# Reshaping a minibinder against a barstar domain

The target was a barstar (barnase inhibitor) domain-containing protein from Thermomonosporaceae.

Target sequence: MIEELLTGRRKPGVHSWAADRREAARGVTEAERAGWRVFWLDGAGVRDKRTLLTRCAEEFALPSYFGHNWDALQDSLRDLSWTPANCGYLVVYDHWGELADADPAAHRTLVDVFETAVAHWRDTATPMAVLLLSPAEPGAGDL

Starting minibinder: PPEASPAEVDEALWALATVQRAMRILGGDAEEYLEFYERQKNRFLEVARRAGGRVRLEGYPSFVRREVRALLRR

Predicted starting complex, target first:
């Protein structure tokens, strides 16, 4: 997944990613070494909009003027001037299922925010990819 | 040795923060990153010293800011 993004064999976008902890840590480290700024959004315990926006402020290092609403998050993800990247932006959303289960409307809005941010950075020198991380799938039907 | 530039400090800090994040992801299985962490930590502290302790933490996650402040307190 991450190697394909780094080599251009996979287009930047919002993608599902099944990986274990070791694969995820290696991929994140490789992305940083290649000049991508990585944001790790930890979704553990995130079950509503308010908690999500607070976690985003923490994990995306949003500036103190962040307004804790969807429009402010959208604007922040289109800016990122306080943490510039050399080659791209990578967001990894871990434990995303907790929000999706507890507050599906907030989850849908968050995905829309991510899709809009990805579109904003497409065809720039610093594209954005968002990976929705799930545990590696034992016995899943992938070849 | 010359005074470190703000850009030099920022780059050293970002490299350290990258390793901190990877180790946080791995938790107890972070053993393969320990040597790399020590190198990035020592590099950062050397650069921060040459900058007179001036380090910009704006734009970093809360866990990075806490850990870096602890390192600089000594």
């Amino acid at each position: 997944m991450i190697e394909e993004l780094l080599t251009g064999r996979r287009k930047p976008g919002v993608h599902s990613w099944a990986a274990d902890r070791r694969e995820a840590a290696r991929g994140v480290t490789e992305a940083e070494r290649a000049g991508w700024r990585v944001f790790w959004l930890d979704g553990a315990g995130v079950r509503d909009k308010r908690t999500l926006l607070t976690r985003c402020a923490e994990e995306f290092a949003l500036p103190s003027y962040f307004g804790h609403n969807w429009d402010a998050l959208q604007d922040s993800l289109r800016d990122l001037s306080w943490t510039p990247a050399n080659c791209g932006y990578l967001v990894v959303y871990d434990h995303w299922g907790e929000l999706a289960d507890a507050d599906p409307a907030a989850h849908r809005t968050l995905v829309d925010v991510f899709e809009t941010a990805v579109a904003h950075w497409r065809d720039t020198a610093t594209p954005m990819a968002v990976l929705l991380l799930s545990p590696a799938e034992p016995g899943a039907g992938d070849l | 040795p010359p005074e470190a530039s703000p850009a030099e400090v920022d780059e050293a800090l970002w490299a350290l923060a990258t390793v901190q994040r990877a180790m946080r992801i791995l938790g107890g299985d972070a053993e393969e990153y320990l040597e790399f962490y020590e190198r990035q930590k020592n590099r950062f502290l050397e650069v921060a010293r040459r900058a007179g302790g001036r380090v910009r933490l704006e734009g970093y996650p809360s866990f990075v800011r806490r850990e870096v402040r602890a390192l600089l307190r000594r």

All structures and outcomes here come from computed predictions of the interface, not from measurements.

## The binder's first two helices

The first trial, E32W in the binder's second helix, reduced predicted binding. Neither the glutamate nor the bulky tryptophan gave a reliably docked model, so contacts could not explain the difference. The starting design remained the parent sequence.

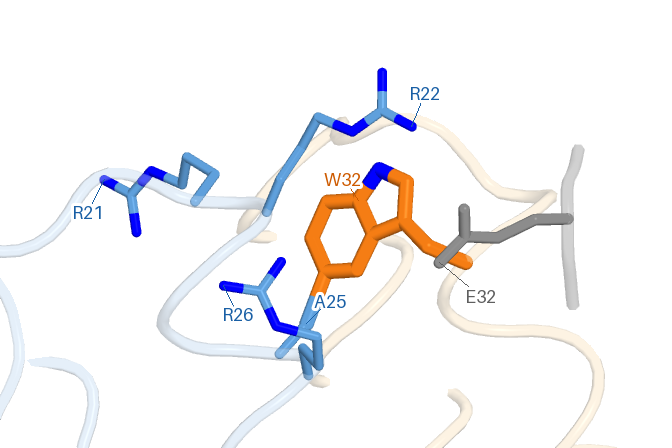
E32W, with the old side chain in gray, the new one in orange, and target residues R21, R22, A25 and R26 in blue. Only one of the repeated predictions is pictured each time, with dashes for its possible hydrogen bonds; only those that persist from model to model count as bonds in the text.

D10R, in the first helix, greatly improved predicted binding and entered the parent sequence. The arginine had no consistent partner on the target. Trading a negative charge for a positive one may have acted indirectly, but the contacts left the cause open.

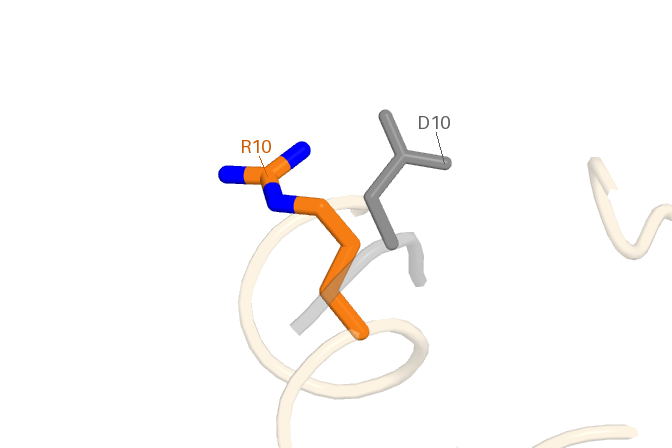
D10R on the binder, with no target residue near enough to be drawn.

## The binder's loop and third helix

Together, G59S in the loop and S62A in the third helix were predicted to be beneficial, and both were kept. Binder G59 had only grazed target A61, W82 and T83, whereas serine rested against W82 and hydrogen-bonded to its backbone. Binder A62 packed less against target E58 but retained their backbone hydrogen bond, and binder R10 now met target P84 and approached target R37. The serine may have anchored the loop, though neither replacement was tested alone.

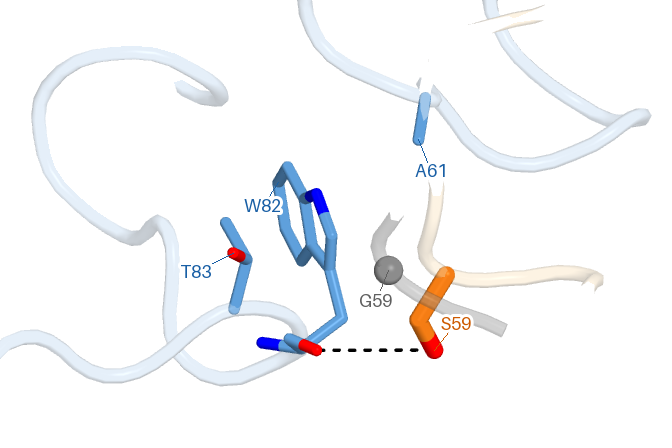
G59S with target residues A61, W82 and T83.

## Along the first helix

With R10W, the modelled interaction got much weaker. Arginine had lain against target P84, despite the nearby positive charge of target R37, while tryptophan leaned on target T83. Removing that apparent repulsion brought no net benefit, and the contacts did not explain so large a drop.

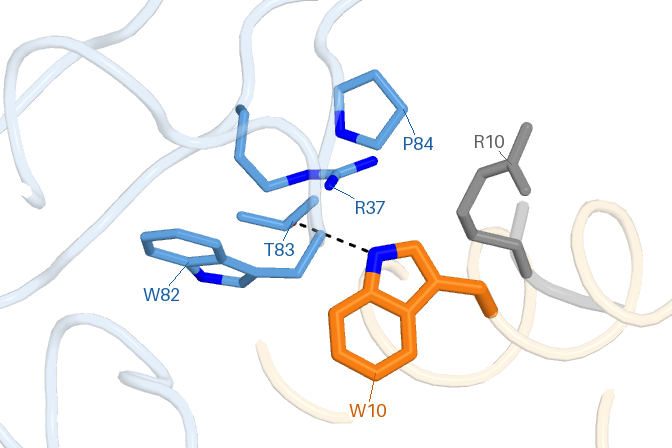
R10W with target residues R37, W82, T83 and P84.

I25V was predicted to be very harmful. The binder's isoleucine had nestled among target R21, A25, V28 and W40, and with valine the binder could no longer be placed reliably. Valine is just one carbon smaller, which suggests that this largely nonpolar patch needed a close fit.

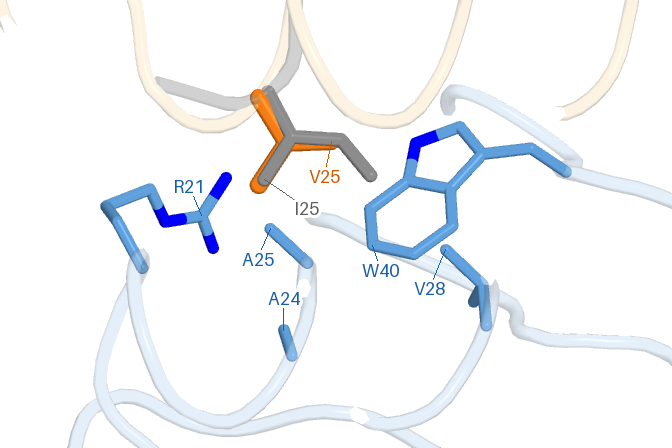
I25V with target residues R21, A24, A25, V28 and W40.

A22F sharply reduced predicted binding. Binder A22 had sat against A25 on a target helix, and the phenylalanine variant had no dependable docking. Facing alanines let helices approach closely, probably leaving too little room for a ring.

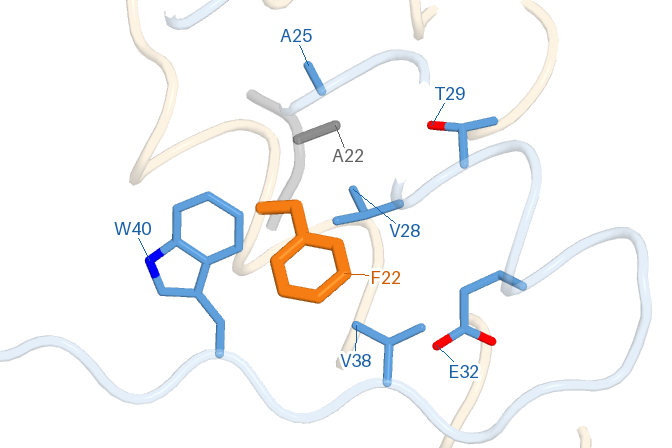
A22F with target residues A25, V28, T29, E32, V38 and W40.

## The flanking helices and the loop

E32Q, in the second helix, was predicted to be strongly deleterious. In the parent sequence, binder E32 now formed a salt bridge with target R22, which glutamine only brushed. The two side chains are similar in size, so the missing negative charge was the likely cause.

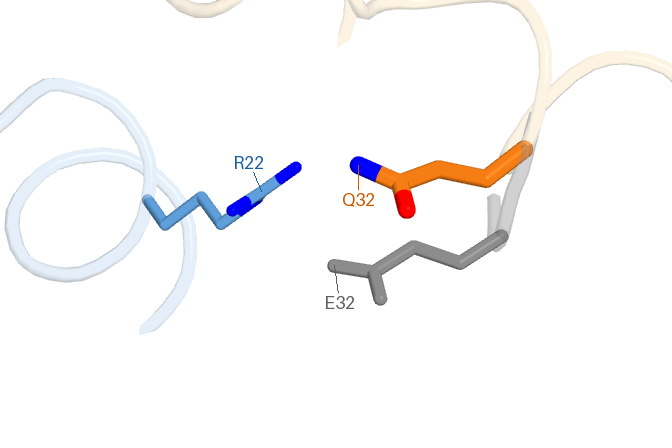
Binder replacement E32Q with target residue R22.

The A62F trial left the modelled interaction far weaker. The backbone hydrogen bond to target E58 gave way to a glancing contact, and neighbouring binder P61 came off target E59. The large ring plausibly kept the two backbones apart.

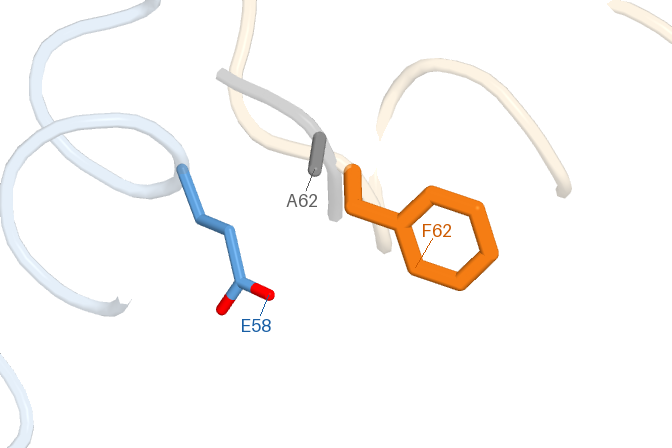
A62F with target residue E58.

Next door, P61W greatly reduced predicted binding. Proline had rested on target E59, while the tryptophan variant yielded no trustworthy complex. Because proline restricts the backbone, it may have held the loop in a useful shape, although tryptophan's bulk could also have been responsible.

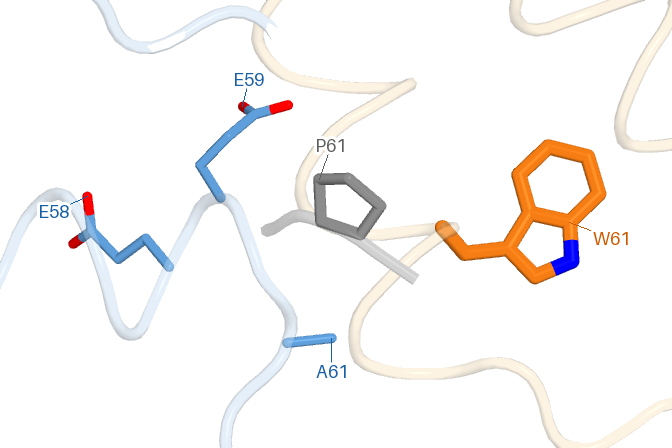
P61W laid onto the earlier design's pose, with target residues E58, E59 and A61.

Y60L, in the same loop, was predicted to be harmful. Tyrosine had only skimmed target A61, and leucine made similarly faint contact with target E58 and A61, but the whole binder shifted. Its R10 and W14 gained hydrogen bonds to the backbones of target W82 and V38, respectively, while R10 left target P84 and binder T18 left target V28. The tyrosine may therefore have helped orient the binder.

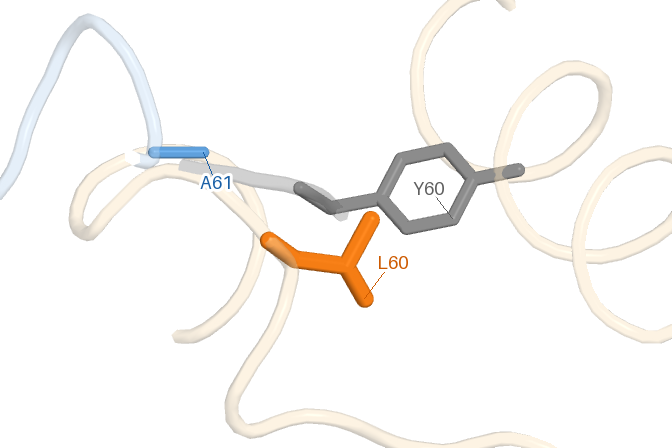
Y60L with target residue A61.

## Facing the target's helix and strand

In the second helix, Y33H made the modelled interaction much weaker. Tyrosine had lightly touched target A25, R26 and T29, and with histidine the binder's placement became uncertain. Such faint contacts did not account for the size of the loss.

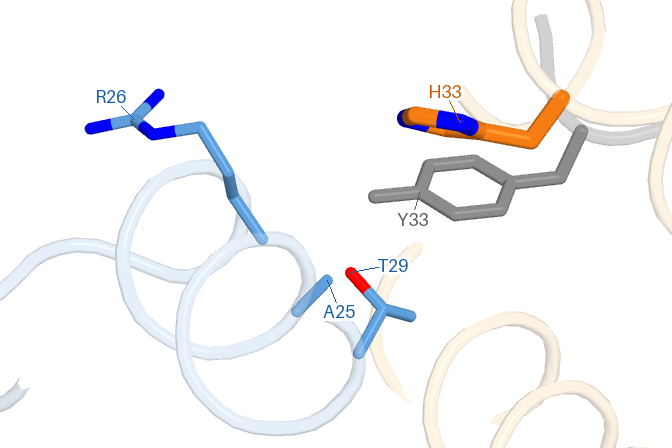
Y33H laid onto the earlier design's pose, with target residues A25, R26 and T29.

Predicted binding fell steeply with R10E in the first helix. Glutamate turned the like-charge pairing with target R37 into a salt bridge, and binder T18 gained a hydrogen bond to target E32. However, the contact with target P84 disappeared, and binder E11 lost its own bridge to R37. The new bridge may merely have displaced an existing one.

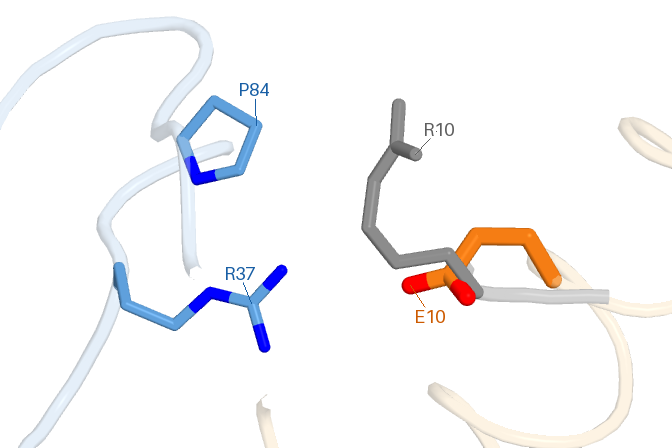
R10E with target residues R37 and P84.

Y33L was predicted to be highly deleterious. The tyrosine's light contacts with target A25, R26 and T29 gave way to an unreliable model, suggesting that a hydrophobic side chain alone was not enough here.

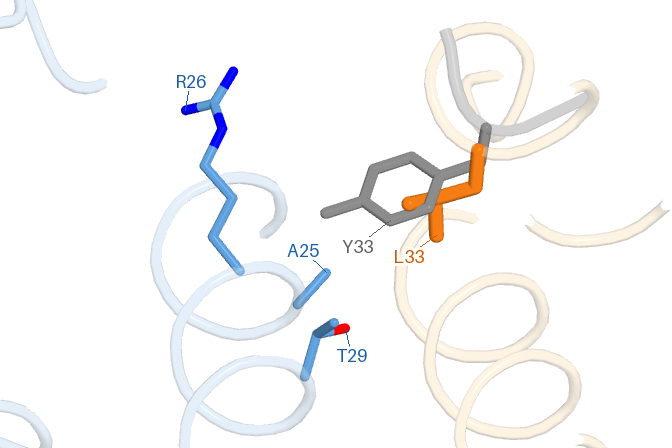
Y33L with target residues A25, R26 and T29.

Pairing W14R with A22L in the first helix reduced predicted binding severely. Binder W14 had lain against target R37, and binder A22 against target A25, but the variant found no convincing placement. Arginine could have repelled R37, and leucine could have crowded the target helix. The trial did not separate these effects.

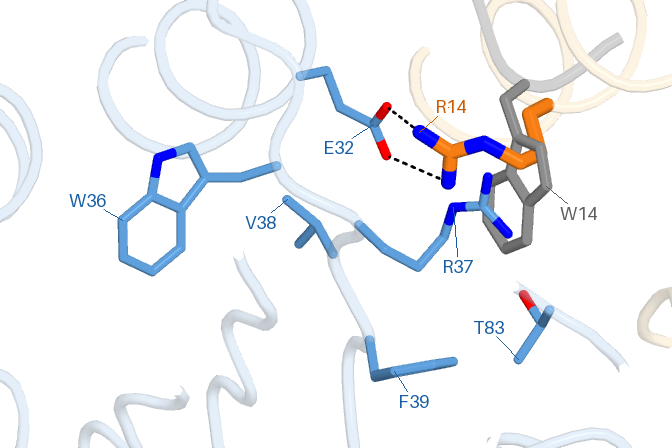
W14R with target residues E32, W36, R37, V38, F39 and T83.

Y33I weakened the modelled interaction greatly. Where tyrosine had skirted the target helix, isoleucine left the docking unresolved, as histidine and leucine had. Perhaps the tyrosine supported the binder's own fold, a role that target contacts would not reveal.

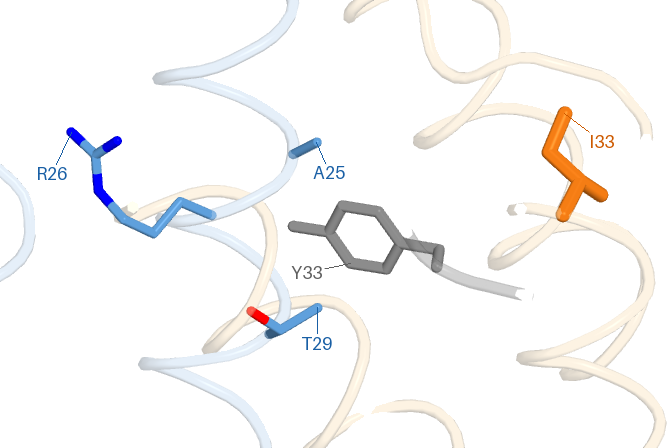
Y33I laid onto the earlier design's pose, with target residues A25, R26 and T29.

F36D, a turn further along the second helix, improved predicted binding and joined the parent sequence. Phenylalanine had hardly engaged target R33, whereas aspartate formed a salt bridge with it, probably a better match for that positive side chain. Binder R21 also gained packing and a hydrogen bond to the backbone at target V38. These gains apparently outweighed binder R10 leaving target P84 and binder E11 losing its bridge to target R37.

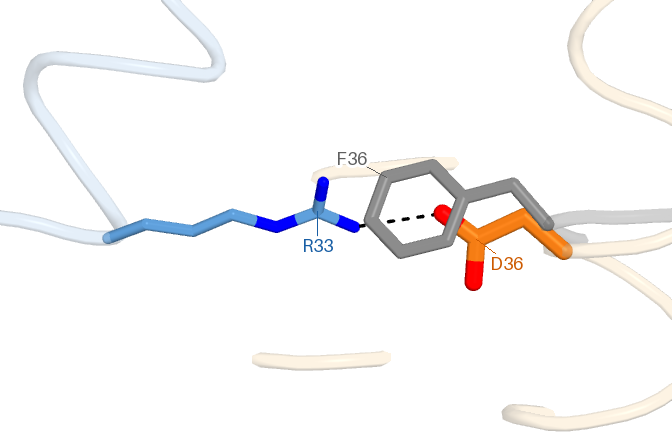
F36D with target residue R33.

I25Y, in the first helix, was predicted to be very harmful and was not kept. Tyrosine still lay against target R21 and W40 and added a backbone hydrogen bond with that arginine, but it exchanged target A25 for A24. Binder R21 lost its hold on target V38, and binder A62 its packing on target E58, despite added contacts from binder R10, E11 and W14. The larger ring probably disturbed the surrounding fit.

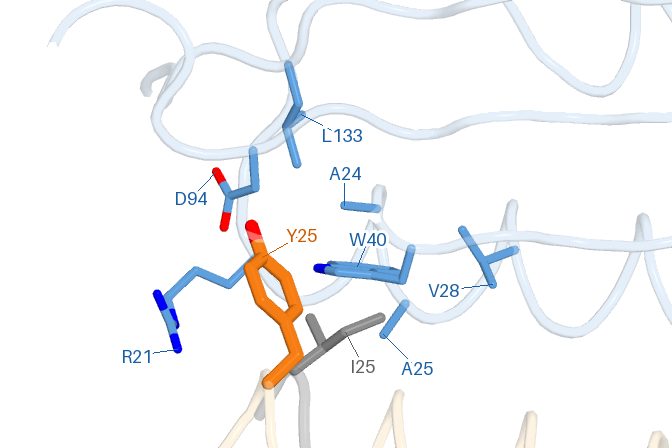
I25Y with target residues including R21, A24, A25, V28 and W40.

## The whole interface

The best design carried D10R, F36D, G59S and S62A, with a confidently modelled interface and far better predicted binding than the start.

Final sequence: PPEASPAEVREALWALATVQRAMRILGGDAEEYLEDYERQKNRFLEVARRAGGRVRLESYPAFVRREVRALLRR

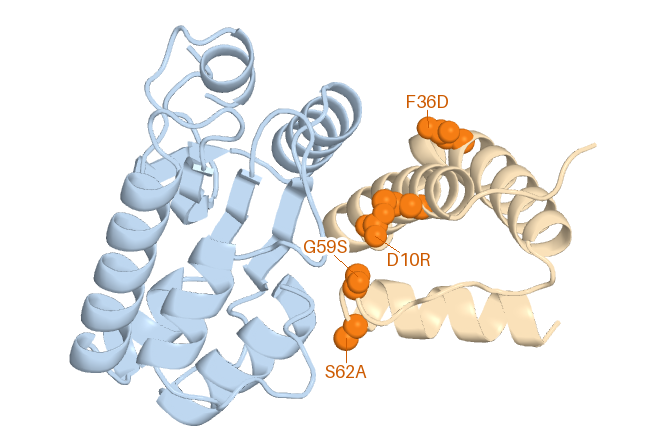
The final complex, with the target in pale blue, the binder in pale orange, and side chains that differ from the start as orange spheres.

The predictions favored a first helix fitted closely against the target's helix and strand. Binder position 25 did best with isoleucine against target A25 and W40, with both smaller valine and larger tyrosine disfavored, and position 22 did best as alanine. Binder W14, T18 and L26 extended the packing, while binder R21 bridged to target E32 and bonded to the V38 backbone, though none of these four was varied alone. At position 10, arginine outperformed both acids and tryptophan for reasons the contacts left unclear.

On the second helix, the models favored acidic side chains at binder positions 32 and 36, opposite target R22 and R33. Around the loop, they favored compact residues: binder S59 on target W82, P61 on target E59, and A62 backbone to backbone with target E58. They argued against adding bulk at binder positions 22, 61 and 62, and against replacing binder Y33 or Y60 merely because those residues made little contact with the target.